# Reading a minibinder's interface, one mutation at a time

The target is an unannotated protein from an Actinomycetes bacterium, or possibly one domain of it.

Target sequence: MRGQVARLHAEDTGSELLTTGEAAALLGVSRQQVVDLCDEGQLPHSWAGKHRRLLRQDVETLALGNRRMTRDQTRSMLLAHAIAGRVAVDPEGSRTVARENLQRMLAAAPRGGARVWLQEWERLLDGSLIGLLSALTSPTPRSRELRQNNPFAGVLSEEERTAVLAASRDAGRR

Starting binder sequence: MEKFKKELEIFFDNLVKSGADEEEIMSFFKNFEIYVPANGKISEEEAEELQDAFEELMEEKFGQ

Co-folded model of the target and the binder:
Amino acid sequence: MRGQVARLHAEDTGSELLTTGEAAALLGVSRQQVVDLCDEGQLPHSWAGKHRRLLRQDVETLALGNRRMTRDQTRSMLLAHAIAGRVAVDPEGSRTVARENLQRMLAAAPRGGARVWLQEWERLLDGSLIGLLSALTSPTPRSRELRQNNPFAGVLSEEERTAVLAASRDAGRR
Amino acid sequence: MEKFKKELEIFFDNLVKSGADEEEIMSFFKNFEIYVPANGKISEEEAEELQDAFEELMEEKFGQ
Repeated sequence: MRGQVARLHAEDTGSELLTTGEAAALLGVSRQQVVDLCDEGQLPHSWAGKHRRLLRQDVETLALGNRRMTRDQTRSMLLAHAIAGRVAVDPEGSRTVARENLQRMLAAAPRGGARVWLQEWERLLDGSLIGLLSALTSPTPRSRELRQNNPFAGVLSEEERTAVLAASRDAGRR
Repeated sequence: MEKFKKELEIFFDNLVKSGADEEEIMSFFKNFEIYVPANGKISEEEAEELQDAFEELMEEKFGQ
């Protein structure tokens, strides 16, 4: 039982206004991820005071279009965002871990596609903090490839990783 | 809670030193808000305190 009674007060099914929590439940993602989608312009919304409201039809359209891919991609993106937060708090420690991992990954990588992305990470680790954070969190196809090959294993502890993933599943079970 | 307020100040200072503008810092604060639950559970009230602290830092730096 969700305890989200507000959905029962909608006048029209398609024009029903949802909270970010209700939208998160429909999308199978965290409330914060819904907020991010709104801020990134991918999910139309309005404001009731300080709180976002979303049309059910817009949320359902997004859910239909991204159903299976969104779950795994959303979890990966959520972890990347948490890593970005840690990097911003402790950039030098995070870079040290990432450089050590990157050396091992480059030594193990055959020639080809993955190696290109690892070399890009070398440049990013030597560049600005802003560039590094953007690479971790940007929604672009390029950043998705970078995240698939990211060298930040160990920057979050296993306990921290579990906490991030648990927070994203508070509305859903599974 | 004192730990996360200290980390917020470090987060903010690091971004300012890197040359991030107001919009970039606001955007990256969302990453910090995800990172905080990864370090431990915080209440809704504590999350509001962090938001208020962040807004204060932004106002001091960019508010005129």

All structures and effects described here are computed predictions of the binding interface, not measurements.

## 1. F28E

In this variant, F28E is predicted to make the binder far less sticky toward the target. F28, on the binder's second helix, lies against target I130 and L133, whereas the glutamate variant cannot be placed reliably on the target. Burying a charge against such nonpolar side chains is probably too costly. The starting design remains the template, the best design so far, on which each new mutation is made.

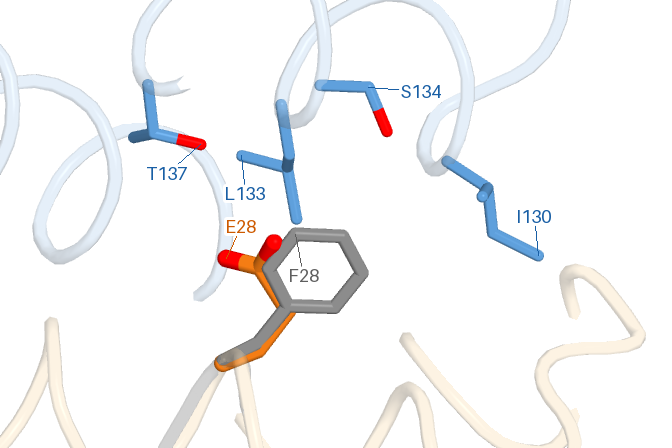
F28E laid onto the template's pose near target I130, L133, S134 and T137, with the old side chain gray, the new one orange and target residues blue. These views use one predicted model apiece and draw its polar contacts as dashes; the text counts only contacts that most of the models share.

## 2. N31A

Compared with the template, N31A is predicted to enhance affinity. Like the asparagine, the alanine rests against target H81 and A84, so a methyl group may fill this spot without the cost of burying a polar amide. Binder S18, F28 and Y35 also gain contacts with target L129, S134 and A82, respectively, while Y35 leaves target V89. N31A is carried into the template.

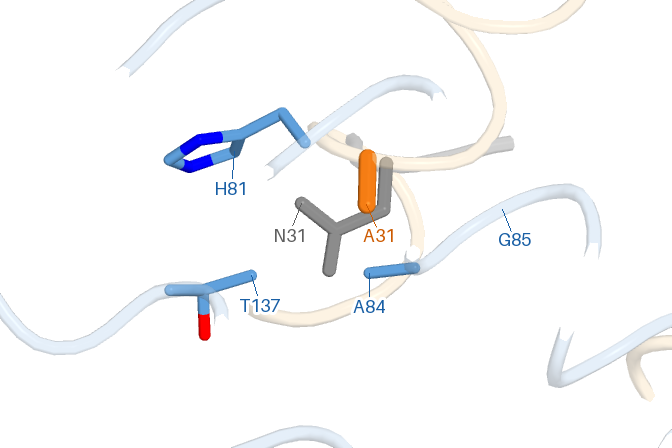
N31A beside target H81, A84, G85 and T137.

## 3. I10T

If I10T is introduced, predicted binding stays about the same. Position 10, on the binder's first helix, touches target V89 with either side chain. Threonine is branched like isoleucine and keeps a methyl group, which seems to be enough here. The template retains I10.

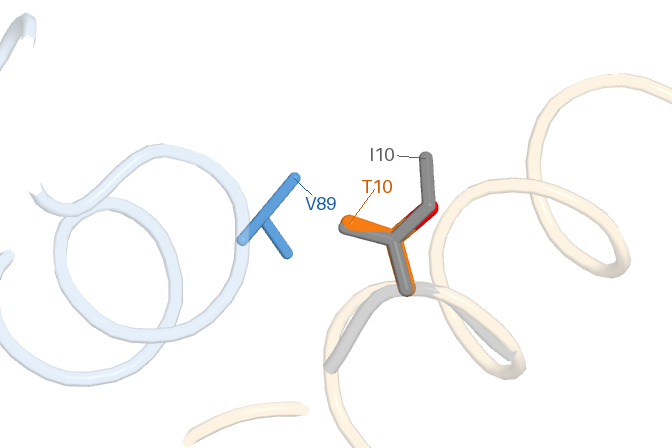
I10T beside target V89.

## 4. F11K

F11K leaves the modelled binder much less sticky. The F11 ring on the first helix sits against target A88, but with lysine no dependable arrangement of the complex emerges. A flexible, charged side chain is probably a poor substitute for that broad nonpolar surface, and F11 stays.

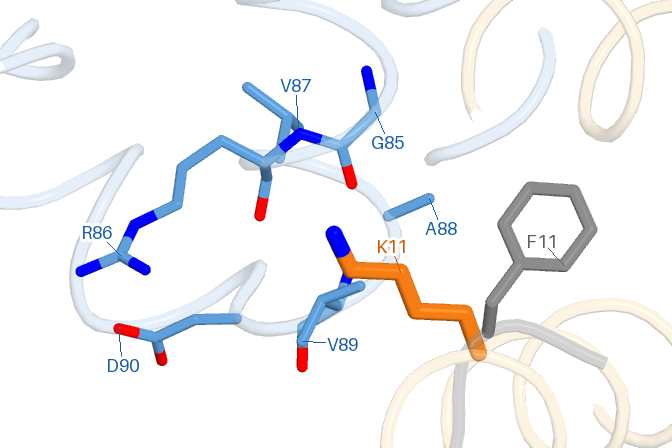
F11K laid onto the template's pose near target G85, A88 and V89.

## 5. A31G

Relative to the template, A31G is expected to preserve affinity. The alanine's contact with target H81 and A84 gives way to a faint brush with H81, A82 and G85. Elsewhere, binder I34 reaches target V164 and binder S18 loses target L129. Since the methyl group is dispensable, the earlier gain at position 31 may owe more to removing asparagine than to adding alanine. A31 is kept.

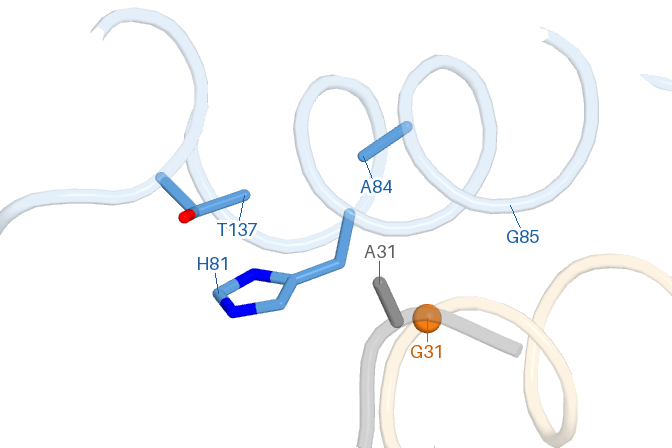
A31G beside target H81, A84, G85 and T137.

## 6. E7D

With E7D in the binder, computed binding is essentially unchanged. The shorter acid on the first helix still meets target V89, suggesting that its exact length matters little. Binder Y35 trades target A82 for V89, and binder K30 and E44 pick up target S30 and T19, all without net benefit. The template keeps E7.

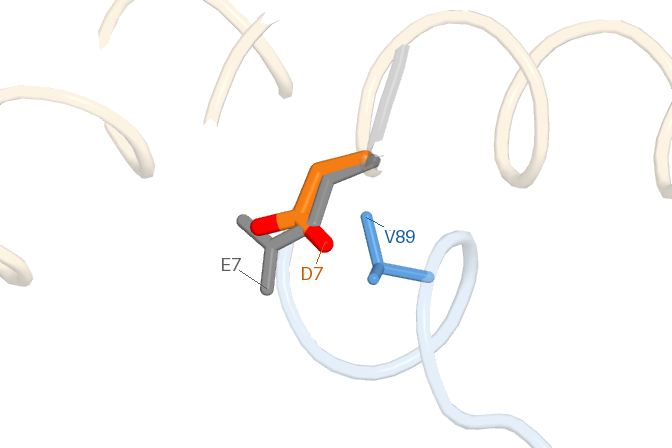
E7D near target V89, with the old binder laid onto the new pose.

## 7. F28V

In the prediction, F28V makes the binder far less sticky. Phenylalanine spans target I130, L133 and S134, while valine reaches only L133, and binder Y35 loses target A82. Being nonpolar is apparently not sufficient: valine is short, and its branching close to the backbone suits a helix poorly. F28 remains.

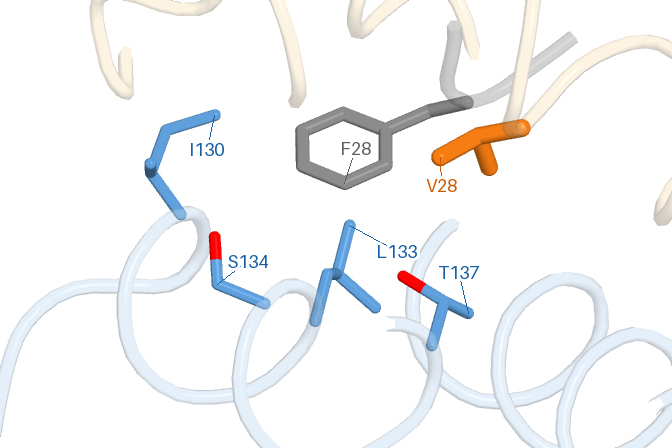
F28V beside target I130, L133, S134 and T137.

## 8. A38R

Set against the template, A38R is predicted to leave affinity about where it was. A38, on the second helix, touches target E160, so an arginine might seem well placed for a salt bridge. Yet it makes no lasting contact with the target, and binder S18 loses target L129. An opposite charge nearby does not guarantee a pairing, and the mutation is not adopted.

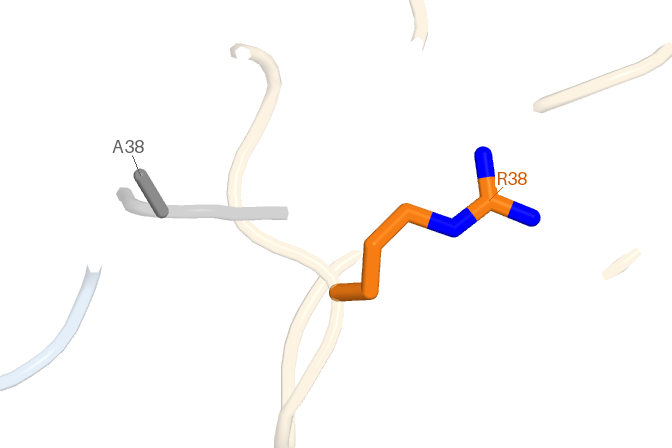
A38R, with the old binder laid onto the new pose and no target residue close enough to draw.

## 9. L15W

If L15W is introduced, predicted binding weakens sharply. In the template, L15 on the first helix only grazes target L129 and L133, yet the tryptophan variant has no trustworthy bound position. The large ring may crowd the interface or the binder's own helices. L15 stays.

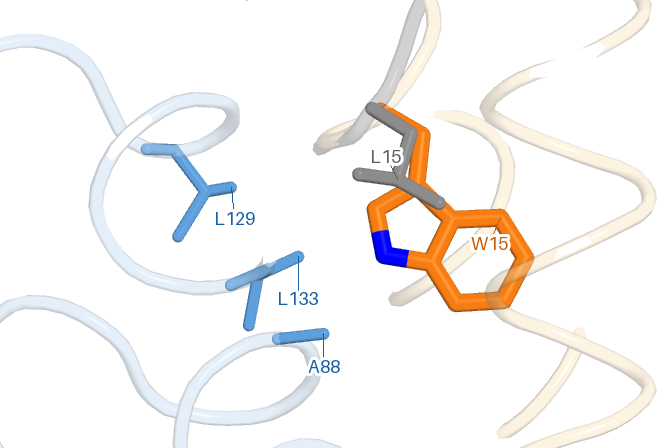
L15W laid onto the template's pose near target A88, L129 and L133.

## 10. L15K

L15K is predicted to render the binder much less sticky. Leucine's light contact with target L129 and L133 again gives way to a complex that cannot be modelled with confidence. Lysine is slimmer than tryptophan but brings a charge into nonpolar surroundings. Together, these variants suggest that both size and polarity matter here, and the template is unchanged.

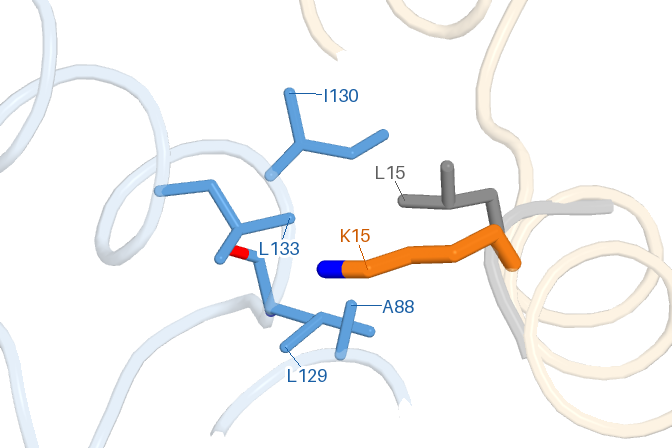
L15K laid onto the template's pose near target A88, L129, I130 and L133.

## 11. F28M

Compared with the template, F28M is expected to maintain affinity. Methionine keeps target L133 but gives up I130 and S134, just as valine did, so those lost contacts alone cannot explain valine's outcome. Methionine is longer and better suited to a helix, and may fill the space more fully. New contacts from binder E24 to target I130 and binder Y35 to target V89 may also compensate. F28 is retained.

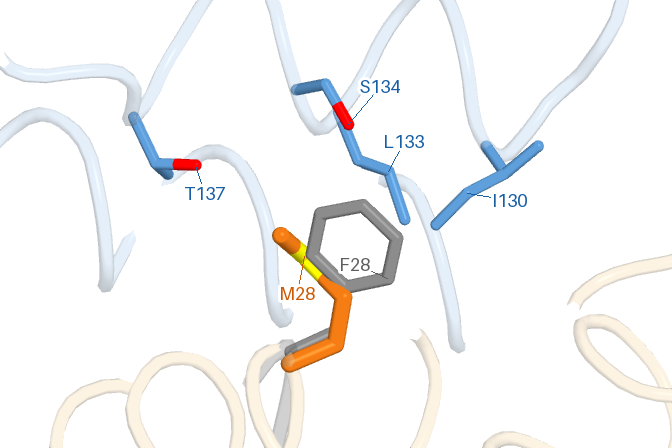
F28M near target I130, L133, S134 and T137, with the old binder laid onto the new pose.

## 12. P37H

Introducing P37H improves predicted binding. The proline on the second helix just skims target A163, the histidine has no persistent target contact, and binder A31 loses target A84. The contacts therefore do not explain the gain. One possibility is that replacing proline, which lacks a backbone NH for helical hydrogen bonding, relaxes the helix. P37H joins N31A in the template.

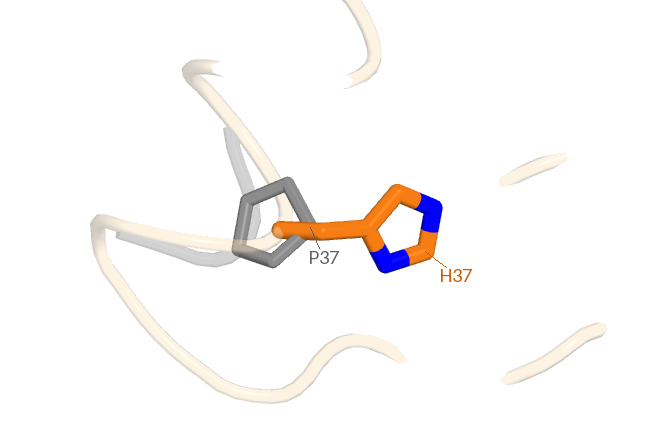
P37H, with the old binder laid onto the new pose and no target residue close enough to draw.

## 13. I10T

On the updated template, I10T makes the modelled binder neither more nor less sticky. Isoleucine rests against target V89, while threonine now only brushes A88 and V89. Loosening this contact costs little, which suggests that position 10 is a minor contributor. I10 again stays.

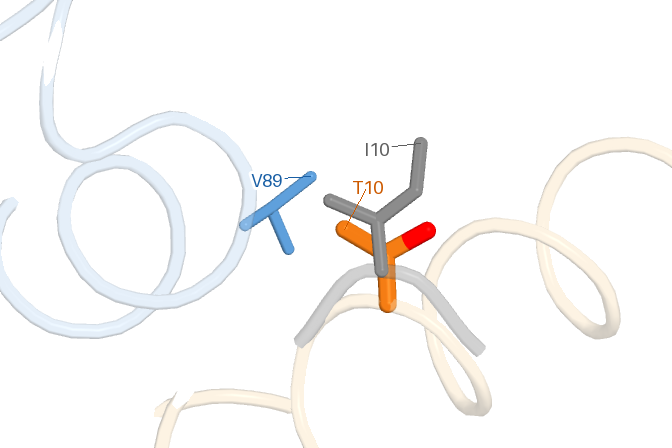
I10T beside target V89.

## 14. D21T

Relative to the template, D21T is predicted to preserve affinity. Position 21 lies in the loop between the binder's first two helices, and neither residue engages the target consistently. The negative charge appears unimportant for binding, and the template keeps D21.

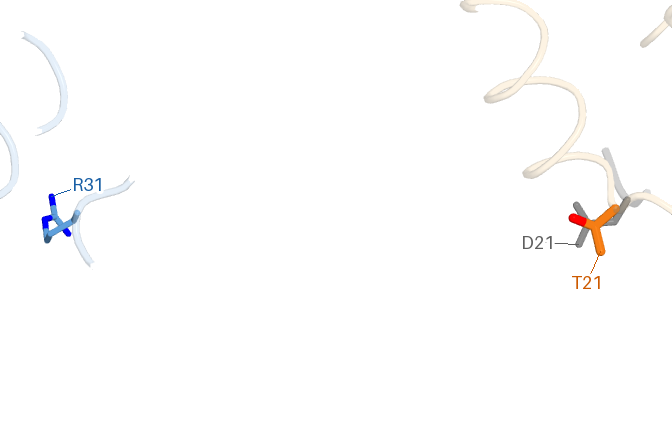
D21T, shown with target R31.

## 15. A31E

If A31E is introduced, computed binding becomes far weaker. Alanine touches target H81, whereas glutamate hydrogen-bonds to H81 and also contacts A84 and T137. Meanwhile, binder F28 loses target S134. The new hydrogen bond probably cannot repay the cost of fitting a larger, charged group where alanine and glycine do well. A31 remains.

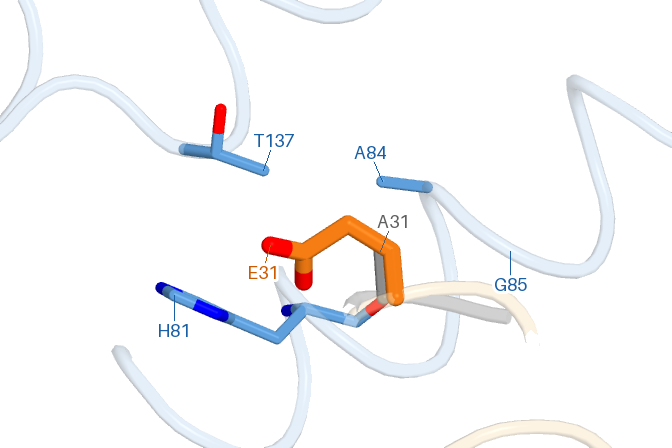
A31E beside target H81, A84, G85 and T137.

## 16. N39Q

In this variant, N39Q makes the binder stickier according to the prediction. Both amides, on the second helix, touch target E160 and hydrogen-bond to it, and binder A31 now regains target A84. Glutamine's extra methylene may allow a more comfortable bond geometry, and it generally favors helices more than asparagine does. N39Q is carried into the template.

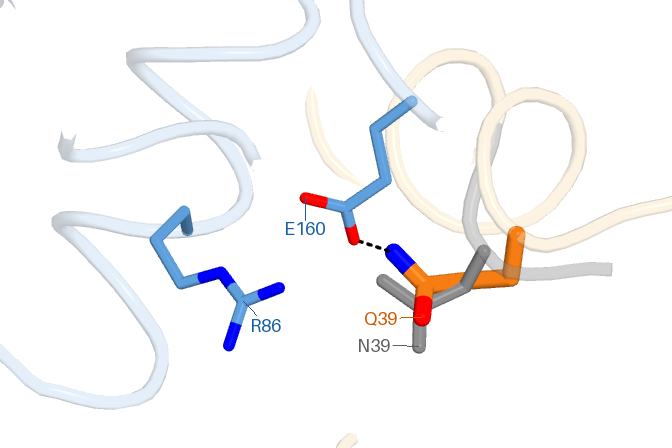
N39Q near target R86 and E160, with the old binder laid onto the new pose.

## 17. L15P

Compared with the template, L15P is predicted to reduce affinity. Proline keeps leucine's faint contact with target L129 and L133 and also grazes I130, while binder F28 loses target S134. Being compact and uncharged may make it less damaging than tryptophan or lysine, but it probably distorts the first helix. L15 is kept.

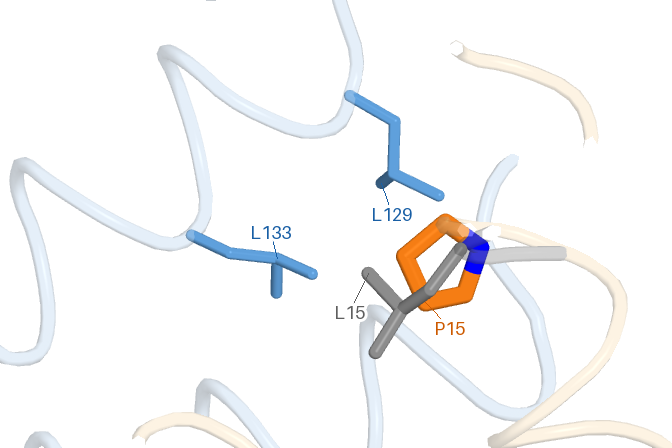
L15P near target L129 and L133, with the old binder laid onto the new pose.

## 18. E9R

With E9R introduced, predicted binding holds about steady. Neither side chain at this first-helix position makes sustained contact with the target, which likely explains why reversing the charge matters so little. Binder A31 loses target A84 without evident cost. The template keeps E9.

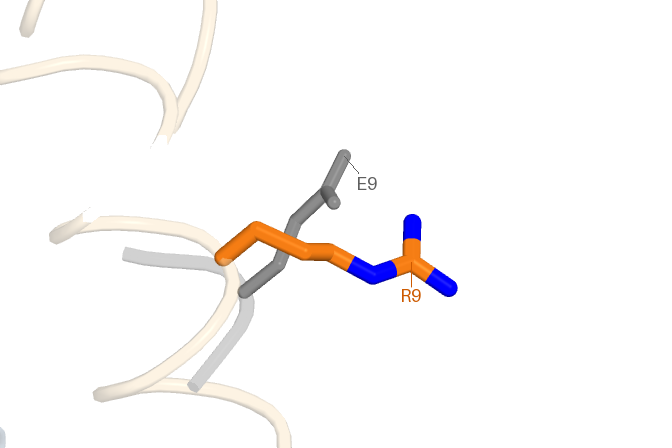
E9R, with no target residue close enough to draw.

## The resulting design

The best design combines N31A, P37H and N39Q. It is predicted to bind far better than the starting design, and its interface is modelled with confidence.

Final binder sequence: MEKFKKELEIFFDNLVKSGADEEEIMSFFKAFEIYVHAQGKISEEEAEELQDAFEELMEEKFGQ

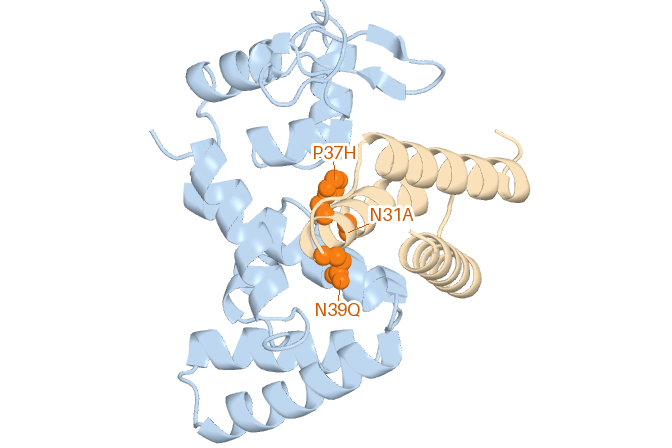
The whole final complex, with the target pale blue, the binder pale orange and the side chains at N31A, P37H and N39Q as orange spheres.

## What this target wants from a binder

The predictions favor nonpolar side chains against the target's helical surface around A88, L129, I130 and L133. Binder position 28 needs a sizeable hydrophobic residue, phenylalanine or methionine. Phenylalanine at 11 and leucine at 15 are preferred to every replacement tried, even though L15 makes only slight contact. Opposite target H81 and A84, position 31 does best with alanine or glycine.

Further along the second helix, the models favor glutamine over asparagine at 39, hydrogen-bonded to target E160, and histidine over proline at 37, perhaps for the helix's sake. Binder N14 bonds to the backbone of target A88, S18 and A20 meet target I130, and F32, I34 and Y35 cover target H81, A82, G85, R86 and V89, but none of these binder positions was tested. Positions 7, 9, 10, 21 and 38 accept the mutations tried with little predicted effect.

The predictions argue against a charge at binder positions 11, 15, 28 or 31, even one that adds a hydrogen bond. They also disfavor a short, branched residue at 28, and either a bulky ring or a proline at 15.